The target is the bacterial damage-inducible protein DinB.

Target sequence: MSMAAVLLPEFDQEMASTRRVLERVPDGNPDWKPHPKSFSLAHLAQLLARMPGWIGQTLTSTELELGTGGGYSNQPTTSLLETFDENVRRAREAIAASTDAEYDVPWSLKVHGHVAFTLPRRAVVRQHMGHLSHHRGQMTVYLRLLDVPVPSVYGPTADESWQG

Starting minibinder sequence: MTIEEVREEAIKKVRQYAPGDMSMFVELEGYLKKMMKLAKENGNNEEEFERAVKRIVEVIRERQ

The predicted pose of the binder on its target:
């Protein structure tokens, strides 16, 4: 079974679940944090919207230059969903078009022109998938603390039966 | 805060993460932005900024 054939069903399920969580993010509390050391709500929501784009970037380039100009900004959830959907569309296209050999291609993260690390694309893509799930889990806790109904991800929540 | 102080905070964060963890690099964007701002406030001191970045990258590489 090819990498694409294994990855696409998981990708679709994970992105659908992530979208349901992102849809619930309220606009009225962008600077709210559960703790002073935590990401703000706006920061975490923007991170969730960006992360599918990292998957697509990993499969369409051999490197990422870490920038100094990109920041997190307060954006309404509707704008974040548009960003998320476009990133998911591009990432899905990249996975569907990929061949197994491409997952062995070295991929590098660069910091201001210096290579920080190099890993095979398969390792980077898998880390992005796990990373997204981790932050999605953080967001479900943020939603609970803000009294927003928490959607089902892998099973029922107090607010939603599993739709499975 | 000085560029050197921000650099040291960034190094502490790098050491708290598993090597190659992208969460660490998301935090690094913030530290890079802060150091760049300080370099501009100190007369556009690109050499000091570049030295700080190189030191952070050295720490990352040592942990691979």

Every structure and effect described here came from computational prediction, and none was measured.

For the variant with F25Y, F49L and I60V, predicted affinity stayed about level with the starting design. In the binder's second helix, Y25 gave up the target's L66 for F117 while still resting on L109. In the third helix, L49 kept the contact with target H112, but the shorter V60 no longer reached target A116. Binder contacts elsewhere came and went, and the starting design remained the template, the base for further changes.

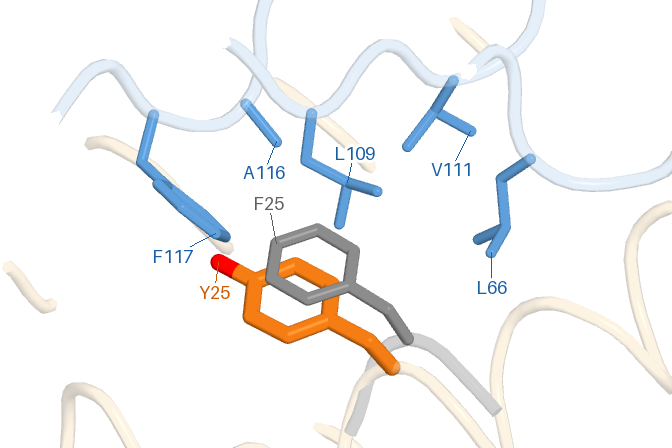
F25Y near target L66, L109 and F117, with the old side chain in gray, the new one in orange and target residues in blue. Only one of the repeated predictions is pictured each time, with dashes for its possible hydrogen bonds; the discussion ignores those that don't recur across predictions.

Predicted binding improved with G20R, S23D and F49Y. Glycine 20, in the loop before helix 2, had offered only a backbone hydrogen bond to target Q127, whereas arginine lay against target F117 and L119. S23 had touched only the target's H131, but D23 hydrogen bonded to both H131 and H135 and rested against F39. Y49 stayed on target H112.

A carboxylate is a natural partner for histidines, and arginine's long stem can cover nonpolar surface, so either could have helped. All three substitutions entered the template.

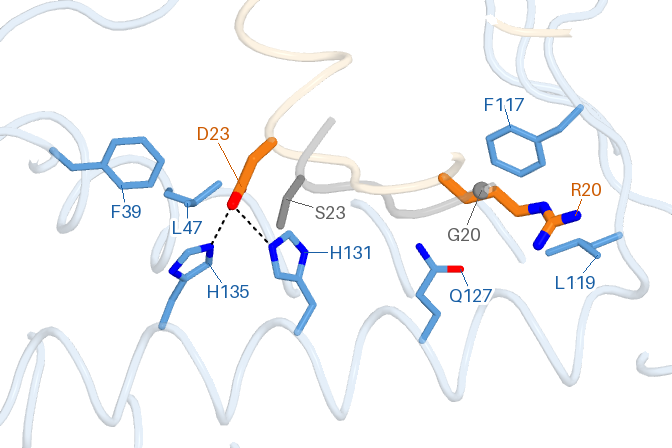
S23D and G20R with target F39, F117, L119, Q127, H131 and H135.

With K33F, V53L and I60N, the modelled complex seemed far more loosely bound, and the variant was dropped. In the template, K33 had lain against target G70, V53 had sat on target H112, and I60 had grazed target A116. Extra bulk at 33 or 53, or a polar group at 60, may have fitted poorly, but the variant had no reliable placement on the target to inspect.

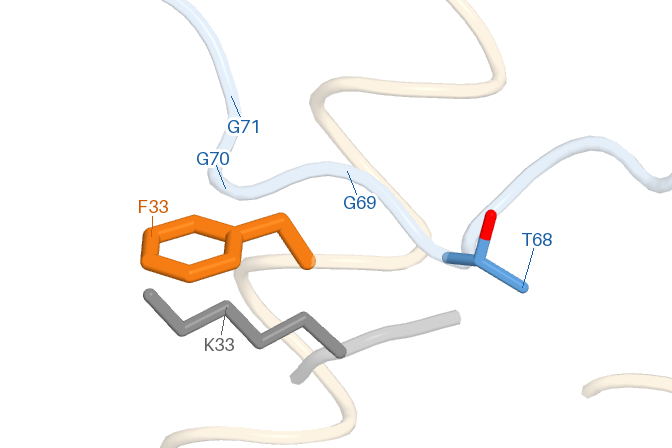
K33F beside the target loop from T68 to G71.

In terms of predicted binding, F25Y, E50A and R61P together were a large step backward. No convincing complex emerged, and the template was kept. F25 had filled a nonpolar patch made of target L66, L109, V111, A116 and F117, while E50 had hydrogen bonded to target H112 and H114, and R61 to the backbone of target V115.

Alanine and proline cannot make those side-chain bonds, and proline may also have disrupted helix 3. F25Y had been tolerated in an earlier combination, which made it a weaker suspect.

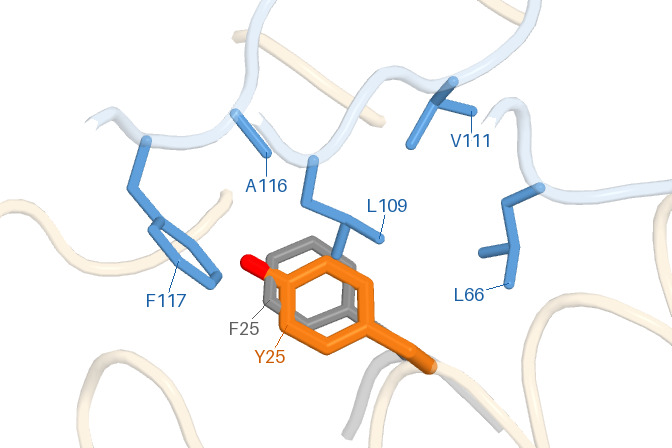
F25Y among target L66, L109, V111, A116 and F117.

Giving the binder R7M, K13L and E50D produced essentially no change in predicted binding. Positions 7 and 13, in helix 1, made no lasting contact with the target before or after. The shorter D50 kept the hydrogen bond to target H112 and lost the one to H114, suggesting that either acid could serve here. The template stayed as it was.

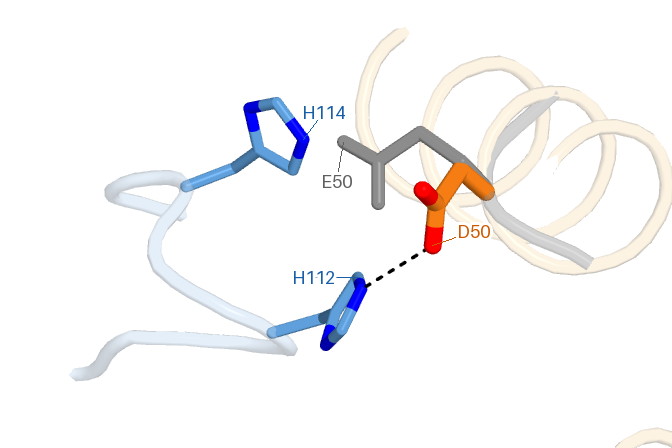
E50D next to target H112 and H114.

The prediction for D23L, V26Y and K54N was a large loss, with no dependable binding position, so none was kept. Leucine could not reproduce D23's hydrogen bonds to target H131 and H135. V26 had nestled against target W54 and Y72, where a tyrosine ring might have been too large, and K54 had lain along target H114. Any of the three could have contributed.

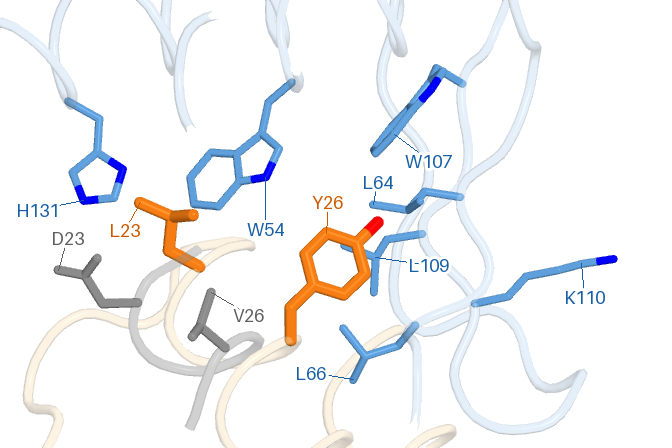
D23L and V26Y, with the variant laid onto the template's pose, shown with target W54, L66, L109 and H131.

For the variant with R20W, V57K and R61Q, predicted affinity fell sharply, and the template stood. How it would sit on the target was unresolved, leaving only the old contacts as clues. A rigid ring replaced the flexible arginine on target F117 and L119, a charge replaced the valine against target V111 and H114, and the arginine bonded to target V115's backbone gave way to a shorter amide.

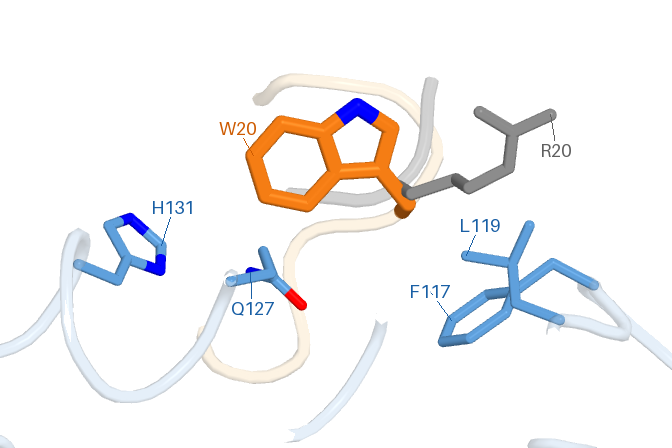
R20W near target F117, L119, Q127 and H131.

Predicted binding improved with E29Q, G30P and E50D, and all three joined the template. In helix 2, Q29 gave up glutamate's salt bridge to target R50 but kept the contact with target L66 and the hydrogen bond to target G67's backbone. An amide suits that job, since bonding to backbone needs no charge. D50 rested on target H112 and bonded to H114, while the binder's V53 and R61 picked up target V111 and A116, respectively.

P30 made no lasting contact, so any effect it had probably came through the shape of the helix. E50D had been part of a neutral variant earlier, which pointed toward 29 or 30 without settling the matter.

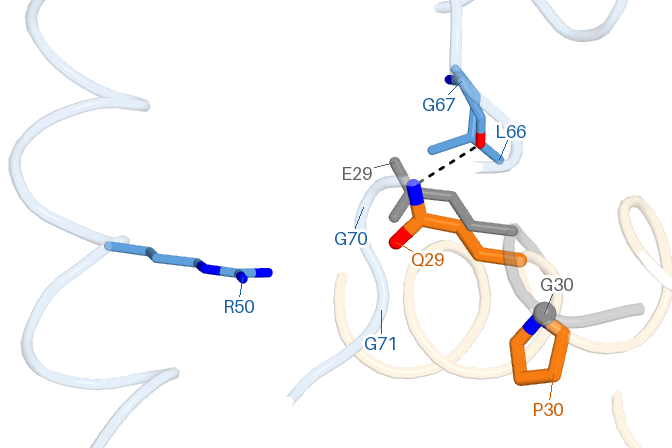
E29Q and G30P with target R50, L66, G67, G70 and G71.

With L32Q, M36Y and I60V, the modelled complex seemed much more loosely bound, and the variant was set aside. L32 had touched both L66 and V111 on the target, but glutamine kept only V111. Y36 merely brushed target T68, where methionine had rested, and position 60 stayed marginal. The binder's Q29 also lost its hold on target L66 and G67, so a polar residue at 32 may have unsettled this whole nonpolar edge.

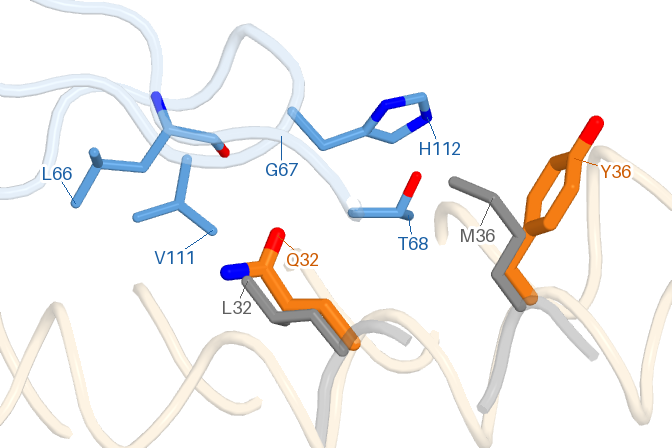
L32Q and M36Y near target L66, G67, T68 and V111.

M22N, Q29A and V57L were a major step backward in predicted binding and were not retained. M22, early in helix 2, had reached target W54, L109 and H128, whereas the smaller, polar asparagine touched only H131. A29 lost glutamine's contacts, and the binder's R20 came away from target F117, L119 and Q127. L57 added target A116 to its neighbors, but that evidently did not make up for the losses.

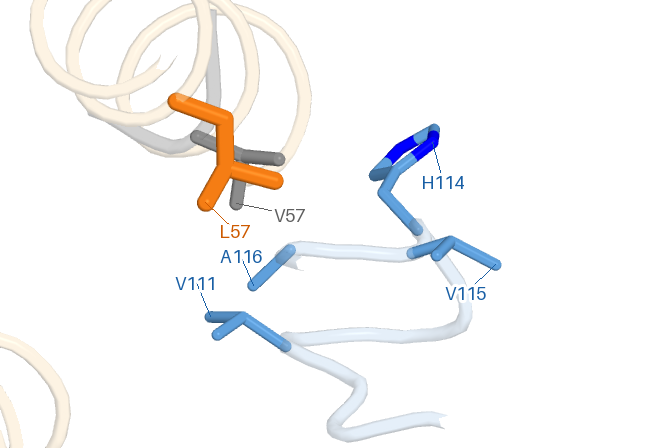
V57L beside target V111, H114, V115 and A116.

Taking on V26A, K33Q and D50N brought a large loss of predicted binding, leaving the template unchanged. Alanine at 26 was too short to reach target W54 and Y72. N50 only skimmed target H112 and H114, without aspartate's hydrogen bond, and position 33 remained peripheral. The binder's Q29 also slipped off target L66. Lost nonpolar packing and a lost acid were both plausible causes.

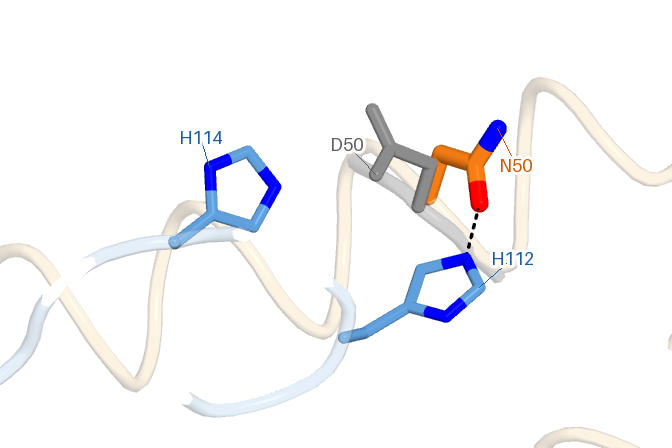
D50N next to target H112 and H114.

The prediction for A18H, N42R and R51K was a gain, and this variant became the template. These positions lay in the loop before helix 2, in helix 2 and in helix 3, respectively. None held a steady contact with the target before or after, so the contacts did not explain the improvement.

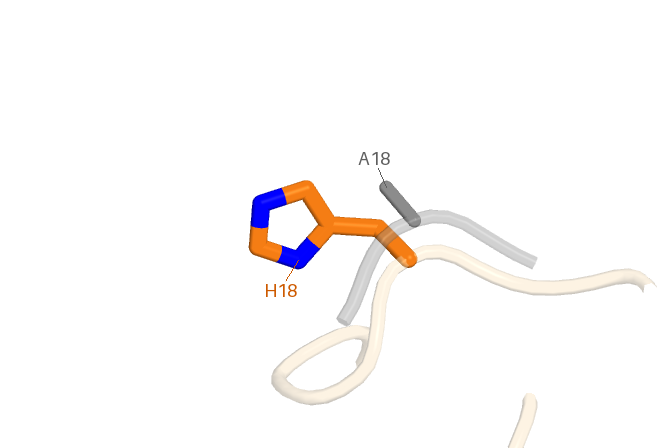
A18H, with no target residue close enough to be drawn.

For the variant with R7M, K13L and M36E, predicted affinity stayed about level, and the template was kept. The helix 1 positions again stayed clear of the target. E36 only brushed target T68, on which methionine had rested, suggesting that this contact was dispensable.

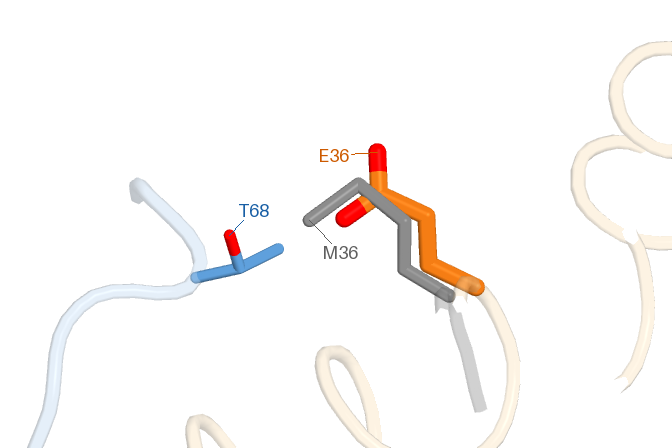
M36E beside target T68.

Predicted binding worsened with Q29A, K54Q and R61I, so these were left behind. Q29 had touched target L66 and hydrogen bonded to the backbone of G67 and G69, while alanine only skimmed that loop. I61 still met target A116 but could not bond to V115's backbone, and Q54 stayed on target H114 as lysine had. The lost bonds to exposed target backbone were the likeliest cost.

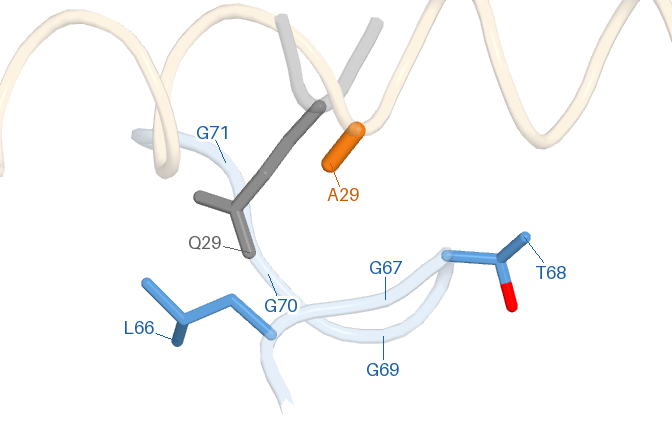
Q29A along the target loop from L66 to G71.

With D21Y, L32Q and K33N, the modelled complex seemed more loosely bound, and the template stood. Y21 made firmer contact with target H131 than aspartate had, and N33 gained target T68 and a hydrogen bond to G69's backbone. However, Q32 left the target's L66 and V111 for G67, and the binder's Q29 lost target L66 and its own bond to G69. As in the earlier L32Q variant, the leucine appeared to support its neighbor too.

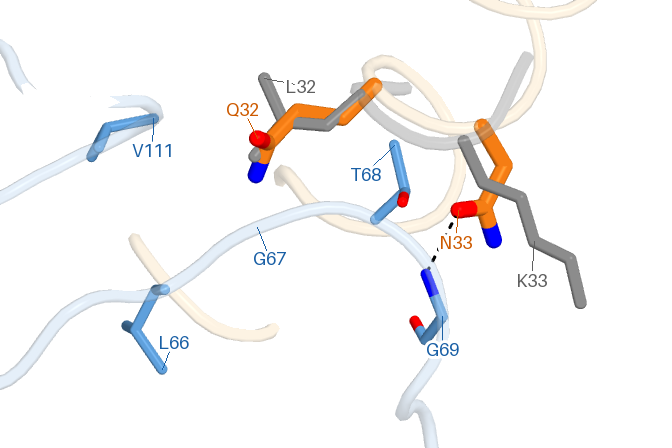
L32Q and K33N with target L66, G67, T68, G69 and V111.

In predicted binding, D23Y, V53A and Q64E were a large step backward, and they were discarded. Y23 spread over target F39, L47, H131 and H135 but made none of aspartate's hydrogen bonds. Nearby, the binder's M22 lost target W54, and its R20 lost target F117 and Q127. A53 kept target V111 but not H112, and the terminal position 64 stayed marginal. The ring at 23 may have displaced its neighbors while giving up the polar anchor.

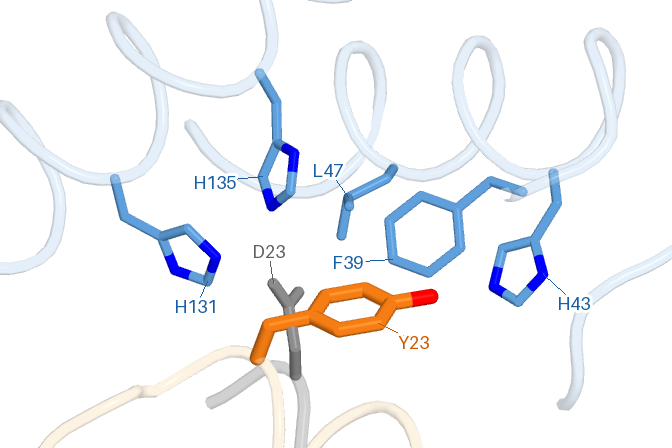
D23Y among target F39, H43, L47, H131 and H135.

Giving the binder R20K, V57G and R61Q led to a steep loss of predicted binding, with no trustworthy docked arrangement, and the template was retained. Glycine removed the side chain that had sat on target V111, H114 and A116, and it also tends to weaken helices. K20 kept arginine's charge but lacked its flat tip, and Q61 may have fallen short of target V115's backbone.

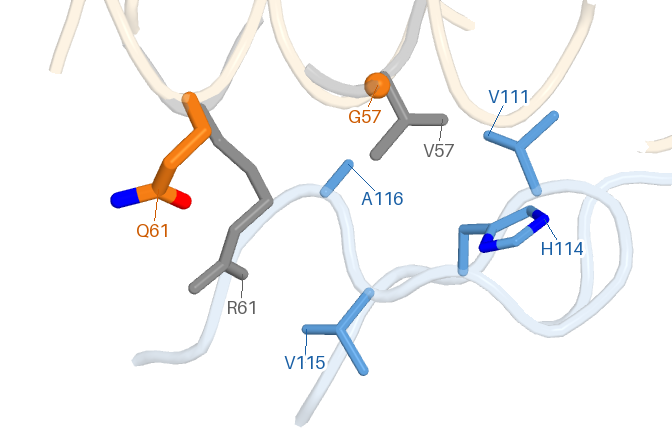
V57G and R61Q, with the variant laid onto the template's pose, beside target V111, H114, V115 and A116.

The prediction for D23E, E27Y and E46A was a large loss, and they were not adopted. Glutamate at 23 kept the charge, but it bonded to target H43 and Y72 instead of H131 and H135. Y27 settled against target F39 and H43, which E27 had only grazed, and A46 lost the hydrogen bond to target H112. Side-chain length seemed to matter at 23, though its effect could not be separated from the other two.

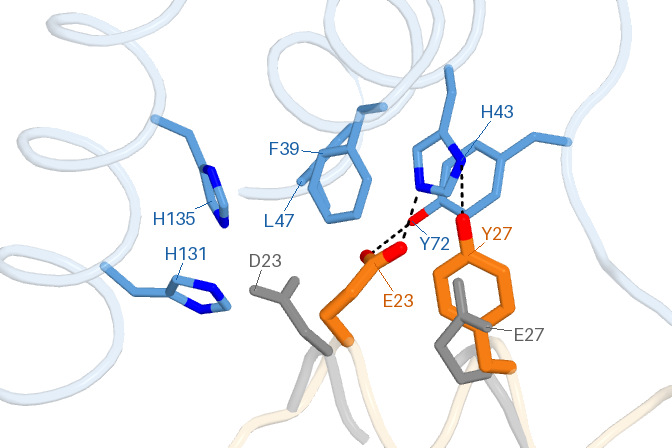
D23E and E27Y with target F39, H43, Y72, H131 and H135.

The best design overall carried A18H, G20R, S23D, E29Q, G30P, N42R, F49Y, E50D and R51K. It was predicted to bind far better than the starting design, with a confidently modelled interface.

Final sequence: MTIEEVREEAIKKVRQYHPRDMDMFVELQPYLKKMMKLAKERGNNEEEYDKAVKRIVEVIRERQ

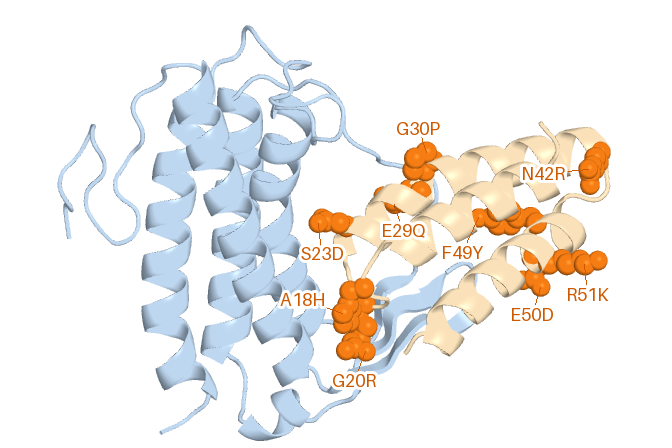
The whole final complex, with the target in pale blue, the binder in pale orange and side chains that differ from the start as orange spheres.

Substitutions always came in groups, so the lessons about single positions are inferences. Along helix 2, the predictions favored a nonpolar face: M22 and a compact V26 against target W54, an aromatic ring at 25 on the patch around target L109 and F117, and L32 on target L66 and V111. They favored specific polar partners around it, with a short acid at 23 for target H131 and H135, glutamine at 29 for the backbone of target G67 and G69, and arginine at 20 across target F117 and L119.

Along helix 3, the predictions favored valines at 53 and 57 against target V111 and its neighboring histidines, an acid at 50 for target H112 and H114, and arginine at 61 for target V115's backbone. Binder positions 7, 13, 36 and 49 appeared more forgiving.

The changes to avoid, by these predictions, were replacing D23 even with glutamate, resizing the valines at 26, 53 and 57, putting polar residues at 22 or 32, and removing the hydrogen-bonding groups at 29, 50 or 61.